The target is a periplasmic alpha-amylase from Bacteroidota, possibly a single domain of it.

Target sequence: MARPLVIENTVGDATLRSFMNWNDYENNTETQSILKHWQKLGRFRANHPAIGAGVHNMILETPYLFTRSFEKGDFKDVVMVGLNYPEGEKTIDVSGVFSNGAKIRDAYSGVLSEVINDEISIKSSDSVLLLEQI

Starting nanobody, numbered sequentially along the chain: QVQLVESGGGLVQAGGSLRLSCAASGRDIIIDAIGWFRQAPGKERDIVAAIIVFENKTYYADSVKGRFTISRDNAKNTVYLQMNSLKPEDTAVYYCNAISFDLDTDKILESWGQGTQVTVSS

A model of the two together, with the target as the first chain:
Amino acid sequence: MARPLVIENTVGDATLRSFMNWNDYENNTETQSILKHWQKLGRFRANHPAIGAGVHNMILETPYLFTRSFEKGDFKDVVMVGLNYPEGEKTIDVSGVFSNGAKIRDAYSGVLSEVINDEISIKSSDSVLLLEQI
Amino acid sequence: QVQLVESGGGLVQAGGSLRLSCAASGRDIIIDAIGWFRQAPGKERDIVAAIIVFENKTYYADSVKGRFTISRDNAKNTVYLQMNSLKPEDTAVYYCNAISFDLDTDKILESWGQGTQVTVSS
Repeated sequence: MARPLVIENTVGDATLRSFMNWNDYENNTETQSILKHWQKLGRFRANHPAIGAGVHNMILETPYLFTRSFEKGDFKDVVMVGLNYPEGEKTIDVSGVFSNGAKIRDAYSGVLSEVINDEISIKSSDSVLLLEQI
Repeated sequence: QVQLVESGGGLVQAGGSLRLSCAASGRDIIIDAIGWFRQAPGKERDIVAAIIVFENKTYYADSVKGRFTISRDNAKNTVYLQMNSLKPEDTAVYYCNAISFDLDTDKILESWGQGTQVTVSS
């Protein structure tokens, strides 16, 4: 299900050109890429009440890595989010969050991993990690 | 809300250098793309250089390739534009522009700085 896009200007002057529309008329690749990026973020938030309603806990400042945890009755949702990661293989310490043997998906890249010795490994070209147990 | 603050503009002789900074502020905001646009008197605002953060890629307008370098300090959420071999035609107001995603509210935010003047004298 596609999520509606909400765009807000916060500071500065509205202009004829911005990232939203530069080079769009002749090359559609960047527009499609950013829309897919936003769809992945929105879909992950919709699937995980931990994002919008959960408790935030920072694990690392650089690259930025944090957890969101939500519990209501018997329902429990815990995710990890990583931002500003360089491309390539990413080794994530998941101790205290996901148990050894757990199957983890990066919902952003689609890459699967298994927790071994409290770590997972995700190889992707992306700077964003959206980690969920499957 | 994302706020962008530019600095580093000024007057410089042709052939000189300047470094512009753009500091982005905001909590739990994913910066999707950030970069620089410029507007000379009587002309439209046009792109100079950008970082497509979610893809780890950079872009440069043809008129600045080889002379300008964009970089980002992820720890400070700050973007720099190193401008070398400046020419009078680089004279403009330089604006920082960012597109971001607010993870807490599911909103896409577009932000502009107030601009910083760069003047290159012949």

All structures and binding effects described here were computed, and would need confirming by experiment.

## Variant 1

A33I+K107L was predicted to be strongly detrimental. In the starting nanobody, Ala33 of CDR1 rested on the target's Phe19, while Lys107 of CDR3 lay against the target's Val6 and formed a salt bridge with Glu8. Leucine cannot keep that charge pair, but the variant had no reliable pose, so neither mutation could be singled out.

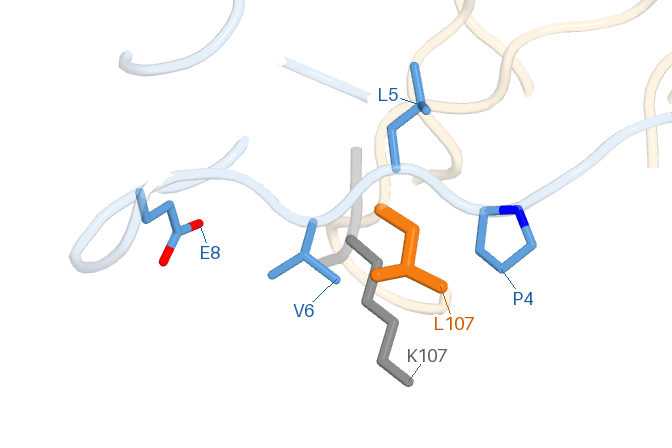
K107L beside the target's Val6 and Glu8, with the old side chain gray, the new one orange and target residues blue. The close-ups each come from a single predicted structure, whose polar contacts are dashed; the text goes by what most predictions agree on, which may be fewer bonds.

## Variant 2

Adding D32Q+I52R+V53Q+E110S was expected to make binding much weaker. The binder's Asp32 had hydrogen-bonded to the target's His37 and Trp38, and its Glu110 to Ser18 and the backbone of Glu8 and Thr10. In CDR2, Ile52 had grazed the target's Trp22 and Glu30, and the Val53 backbone had bonded to Ser127. All three loops changed at once, and no dependable complex emerged to show which change mattered.

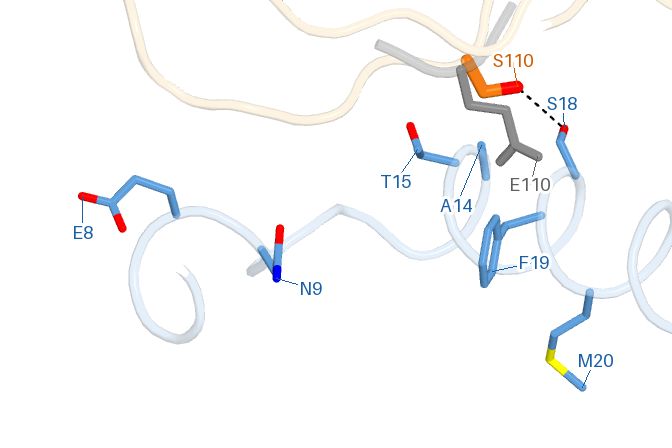
E110S near the target's Glu8, Ser18 and Phe19.

## Variant 3

The modelled interaction of A33L+K107G lost strength against the parent sequence. The binder's Leu33 reached beyond the target's Phe19 to Trp22 and Ile34, a good chemical match. Gly107, however, gave up the Glu8 salt bridge and Val6 contact, and nearby Ile108 left the target's Leu5. A looser CDR3 may have outweighed the added hydrophobic contact.

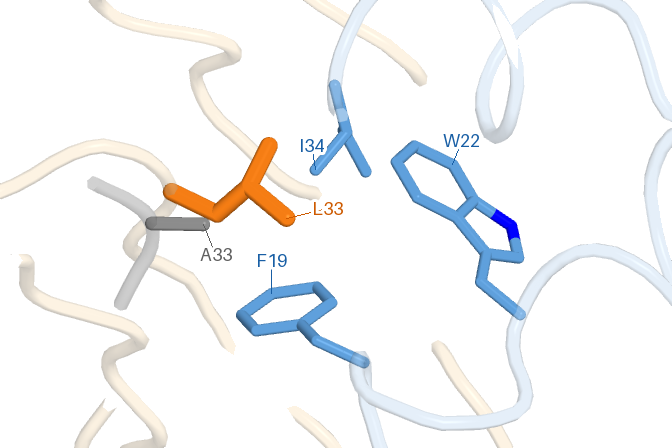
A33L among the target's Phe19, Trp22 and Ile34.

## Variant 4

For I34K+V53T+N56D+E110K, the computed effect was detrimental. The binder's Lys110 reversed a charge, lost the backbone pairing with the target's Glu8 and Thr10, and only brushed Ser18. Thr53 and Asp56 in CDR2 lost the hydrogen bonds to the target's Ser127 and Ser125, and Lys34 in CDR1 dropped a marginal contact with Phe19. The nanobody shifted, and the scattered losses probably added up.

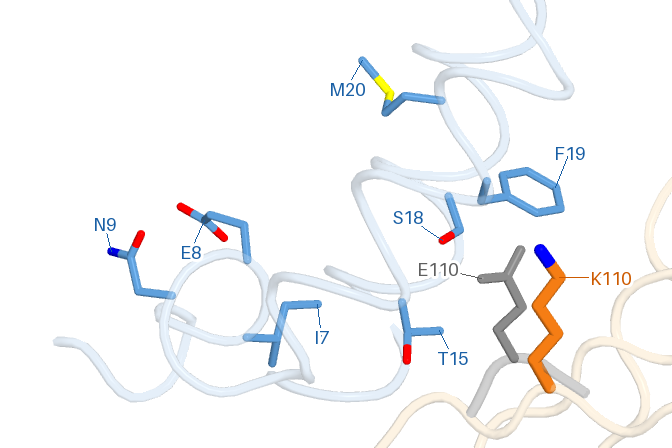
E110K near the target's Glu8, Ser18 and Phe19.

## Variant 5

Adding D32S+A33L was predicted to leave binding about the same. The binder's Ser32 kept the hydrogen bonds to the target's His37 and Trp38, suggesting that a small hydroxyl could serve in place of the carboxylate. Leu33 lay against the target's Ile34 instead of Phe19. As the pose moved, framework Phe37 came away from the target's Arg17, Ser18 and Phe19. The parent sequence was retained.

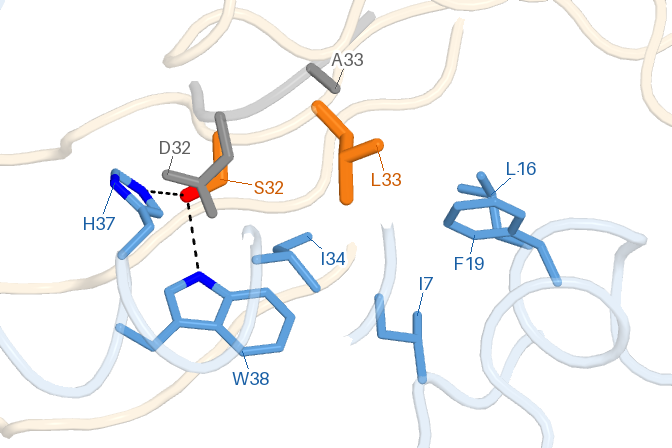
D32S and A33L with the target's Phe19, Ile34, His37 and Trp38.

## Variant 6

The L103M+L109D variant roughly kept the predicted strength of the parent sequence and was not adopted. Met103 in CDR3 preserved both the backbone hydrogen bond to the target's Arg45 and the packing on Ile51, as a similarly sized hydrophobic residue might. Binder position 109 only skimmed the target's Glu8 as either leucine or aspartate, which may explain why the added charge was tolerated.

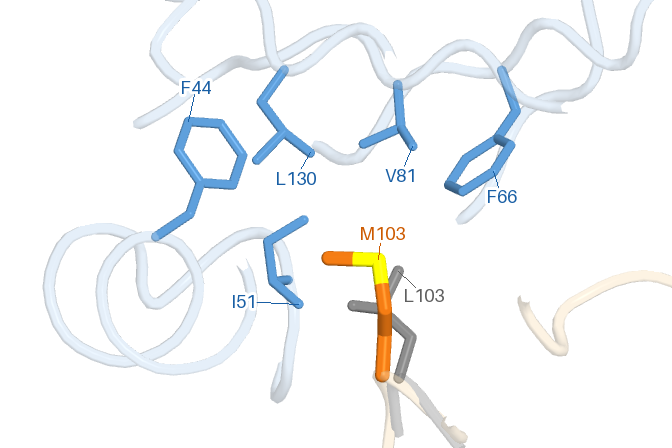
L103M beside the target's Ile51, Phe66 and Val81.

## Variant 7

E55L+K107L was computed to be detrimental. Leu55 in CDR2 removed a like-charge approach to the target's Glu30 and replaced a hydrogen bond to Ser33 with packing. The binder's Lys57 gained a salt bridge to Glu30, but its Leu107 lost the one to Glu8. The pose shifted, and CDR2 lost its hydrogen bonds to the target's Ser125 and Ser127. In this background, the losses apparently exceeded the electrostatic relief.

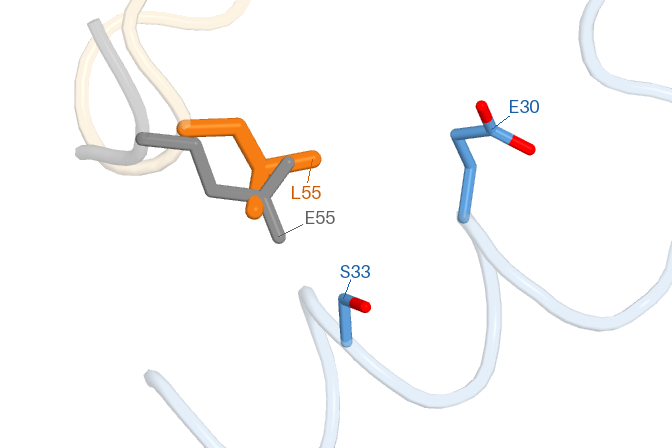
E55L next to the target's Glu30 and Ser33.

## Variant 8

Adding D28E+G35Y+N97V+E110D was expected to weaken binding. In CDR1, the longer Glu28 lost the salt bridge to the target's Arg68. The binder's Tyr35 packed on the target's Phe19, but Val97 could not supply asparagine's hydrogen bond to that residue's backbone. The binder's Asp110 lay against the target's Val11 and Thr15 without its earlier hydrogen bonds. Keeping the charges at 28 and 110 had not preserved their polar contacts.

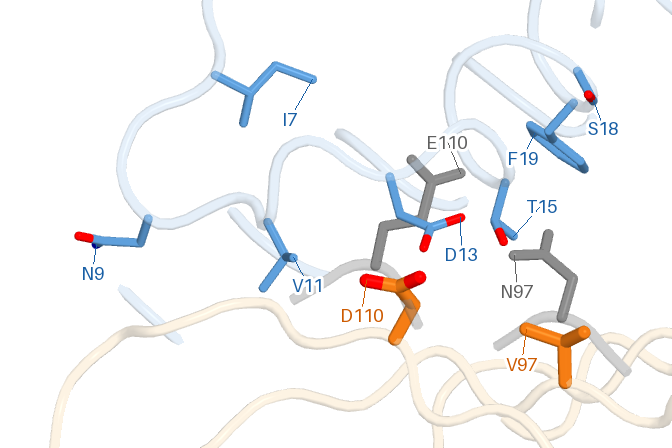
E110D and N97V near the target's Val11, Thr15, Ser18 and Phe19.

## Variant 9

The predicted interaction of F54L+Y59A fell far below that of the parent sequence. In CDR2, Phe54 had covered the target's helical Ser33, Ile34 and His37, and Tyr59 had rested on Trp22. No credible pose was found. Removing both rings plausibly stripped away much of this loop's packing surface, though their separate contributions were unresolved.

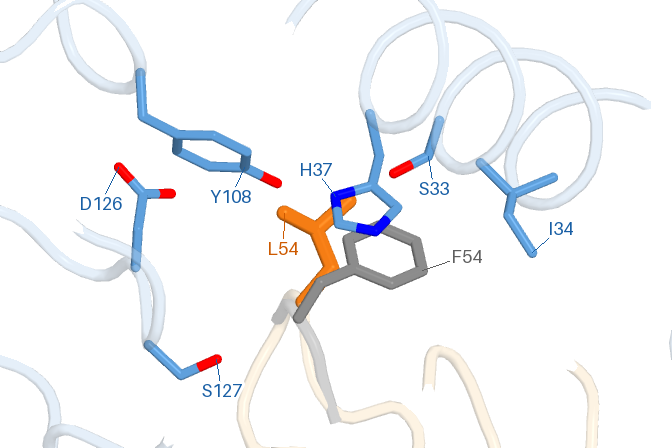
F54L, laid onto the parent sequence's pose, beside the target's Ser33, Ile34 and His37.

## Variant 10

D28Y+I30V came out as detrimental in the prediction. The binder's Tyr28 lay against the target's His56 and Arg68 but could not form the salt bridge. Its Val30, one carbon smaller than isoleucine, kept the target's Leu41 and lost Leu83. Either the missing charge or the poorer hydrophobic fill could account for the result.

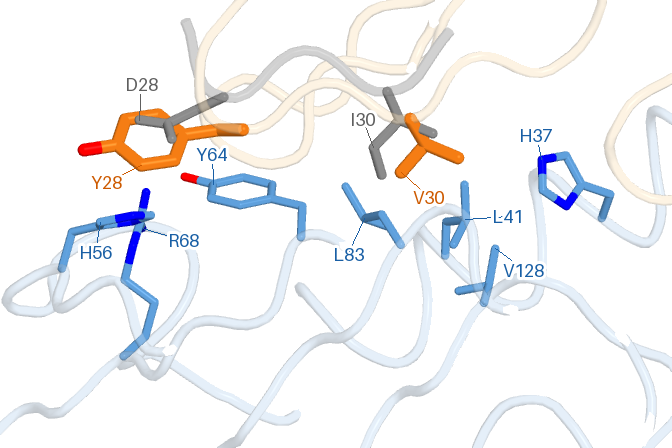
I30V and D28Y with the target's Leu41, His56, Arg68 and Leu83.

## Variant 11

Adding A33V+I108Y was predicted to make binding far weaker. The binder's Ala33 had touched the target's Phe19. Ile108 in CDR3 had nestled among the target's Leu5, Ile7 and Trp38 while its backbone paired with Val6 and Glu8. A bulky tyrosine may not fit there, but with no trustworthy pose and a second mutation present, that remained a guess.

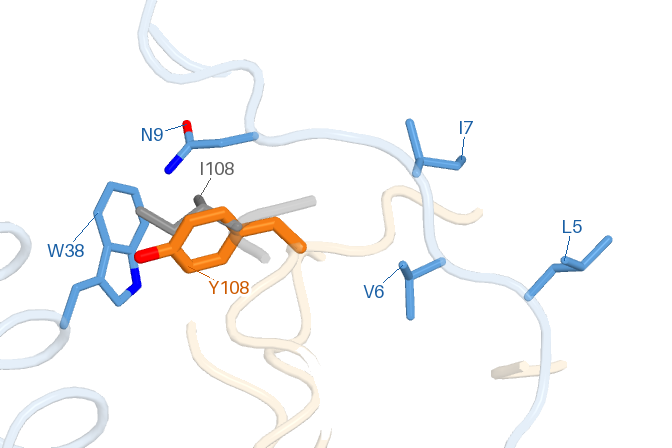
I108Y among the target's Leu5, Ile7 and Trp38.

## Variant 12

The modelled interaction of D106G+L109V gained strength, and this became the parent sequence. Gly106 in CDR3 gave up a salt bridge to the target's Arg3 and kept only a faint contact with Arg45. The binder's Val109, like leucine, hardly met the target's Glu8. Hydrogen bonds from the binder's Asn56 and Asn97 also disappeared, so the contacts did not explain the gain. Glycine may have eased the loop's turn.

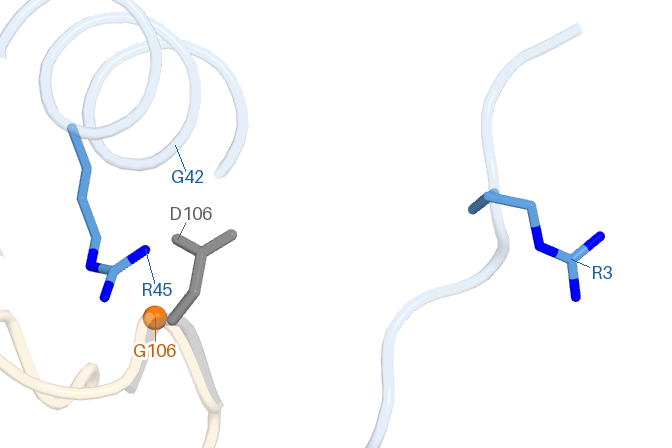
D106G near the target's Arg3, Gly42 and Arg45.

## Variant 13

D32S+G35K+E55L+K107L was predicted to be beneficial, and all four mutations were carried forward. The binder's Ser32 kept the hydrogen bonds to the target's His37 and Trp38. Its Lys35 reached Phe19, packing against it and bonding to its backbone, where glycine had made no lasting contact. Leu55 removed the like charge beside the target's Glu30, and in the shifted pose the binder's Tyr59 hydrogen-bonded to that glutamate. Leu107 again lost the salt bridge to the target's Glu8.

E55L+K107L had fared worse in variant 7, so its effect appeared to depend on the surrounding sequence. Lys35 was a plausible contributor, but was never tested alone.

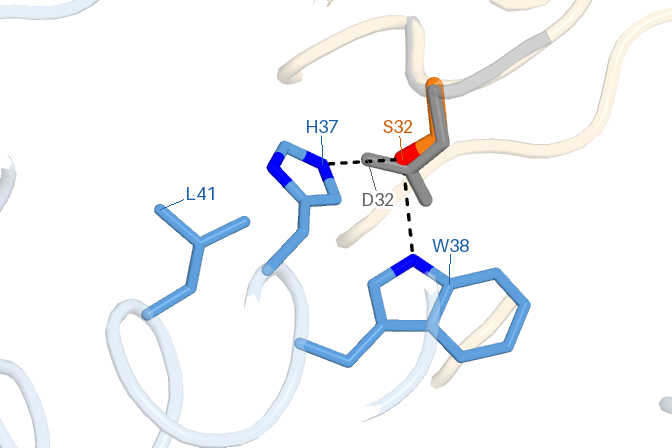
D32S beside the target's His37, Trp38 and Leu41.

## Variant 14

Adding D28Y+K57G+Y59A+I99V was expected to make binding weaker. The binder's Tyr28 again forfeited the salt bridge to the target's Arg68. Gly57 and Ala59 in CDR2 removed the salt bridge and hydrogen bond to the target's Glu30, although Ala59 sat against Trp22, Asp24 and Tyr25. Val99 in CDR3 kept the target's Trp38 but no longer reached Phe19. The new packing seemed a poor exchange for those polar contacts.

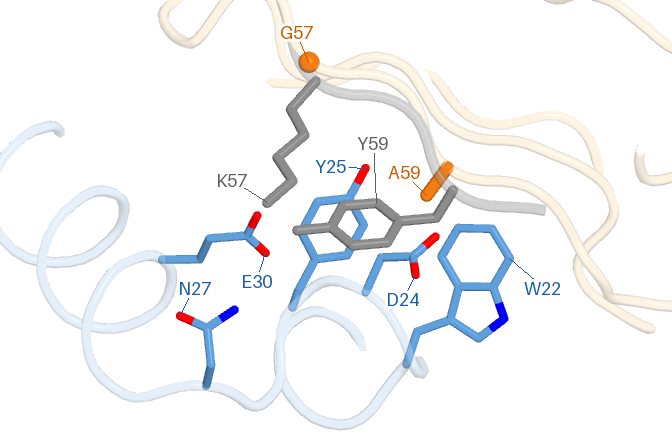
Y59A and K57G near the target's Trp22, Asp24, Tyr25 and Glu30.

## Variant 15

The I29F+A33I variant gained predicted strength and replaced the parent sequence. In CDR1, Phe29 made no persistent target contact, where isoleucine had grazed the target's Leu83. The binder's Ile33 packed on the target's Ile34 instead of Phe19. Better hydrophobic fill against the helix, or an effect of Phe29 on loop shape, could explain the gain. A33I had also been part of variant 1, so isoleucine was evidently compatible with this site in at least one background.

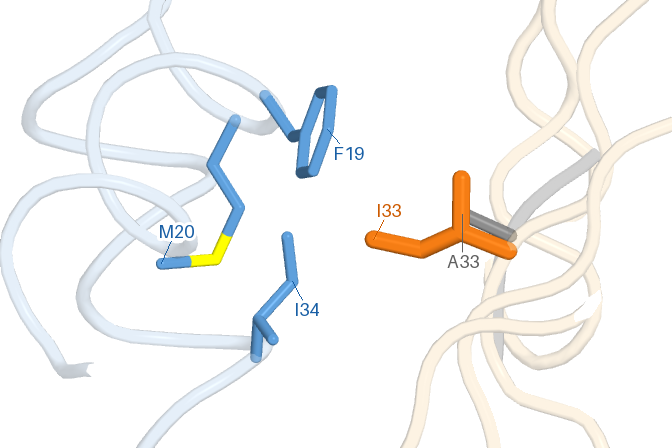
A33I with the target's Phe19, Met20 and Ile34.

## Variant 16

For S32D+I52P+G106I+V109A, the computed effect was strongly detrimental. The binder's restored Asp32 still bonded to the target's His37 and Trp38, and position 109 stayed out of contact. Pro52 lost isoleucine's packing on the target's Glu30 and Ile34 and may have distorted CDR2. Ile106 added packing on the target's Leu5 and Arg45 but removed glycine's flexibility. The pose shifted, and the binder's Ile99 left the target's Trp38. No single cause was isolated.

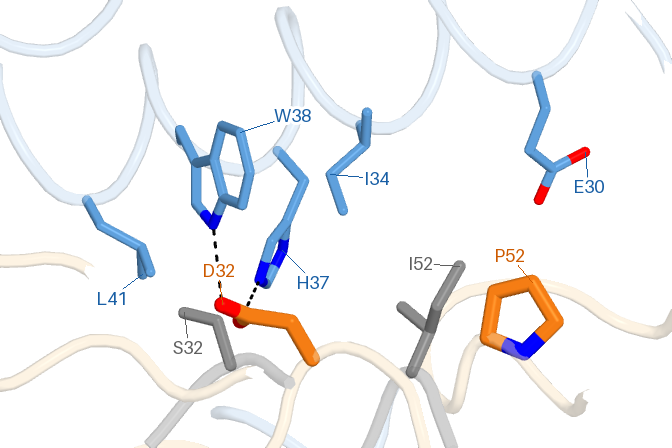
S32D and I52P with the target's Glu30, Ile34, His37 and Trp38.

## The resulting design

The best design overall was variant 15, carrying I29F+D32S+A33I+G35K+E55L+D106G+K107L+L109V. It was predicted to bind far better than the starting nanobody, with a confidently modelled interface.

Final sequence: QVQLVESGGGLVQAGGSLRLSCAASGRDFIISIIKWFRQAPGKERDIVAAIIVFLNKTYYADSVKGRFTISRDNAKNTVYLQMNSLKPEDTAVYYCNAISFDLDTGLIVESWGQGTQVTVSS

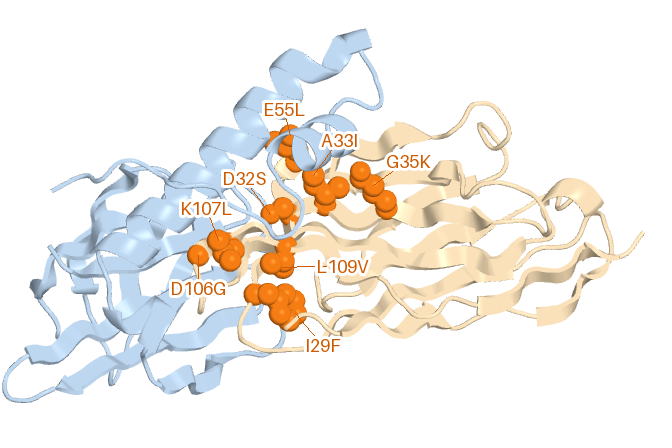
The final complex, with the target pale blue, the binder pale orange and side chains that differ from the start as orange spheres.

## What the target wants

The predictions favored hydrophobic coverage of the target's helical face and its surroundings. The binder's Ile33, Ile52 and Phe54 met the target's Ile34, while Ile99, Phe101 and Ile108 gathered around Trp38. The binder's Ile30 covered the target's Leu41 and Leu83, and leucine or methionine at 103 suited Ile51.

They also favored well-placed polar partners. The binder's Asp28 and Asp104 paired with the target's Arg68, and the backbone at 103 and 104 bonded to Arg45. Serine or aspartate at binder position 32 served His37 and Trp38, and Lys35 reached the Phe19 backbone. Around the target's Glu30, the preferred arrangement was the binder's Lys57 and Tyr59 with an uncharged residue at 55. The salt bridges from binder positions 106 and 107 were dispensable in the best design, and 109 tolerated varied side chains.

The predictions argued against replacing the binder's Asp28 or Glu110, trimming its CDR2 aromatics, or putting arginine or proline at 52 or tyrosine at 108. Each of these was tested only alongside other mutations, so they are provisional cautions, especially as some mutations appeared in both improved and poorer variants.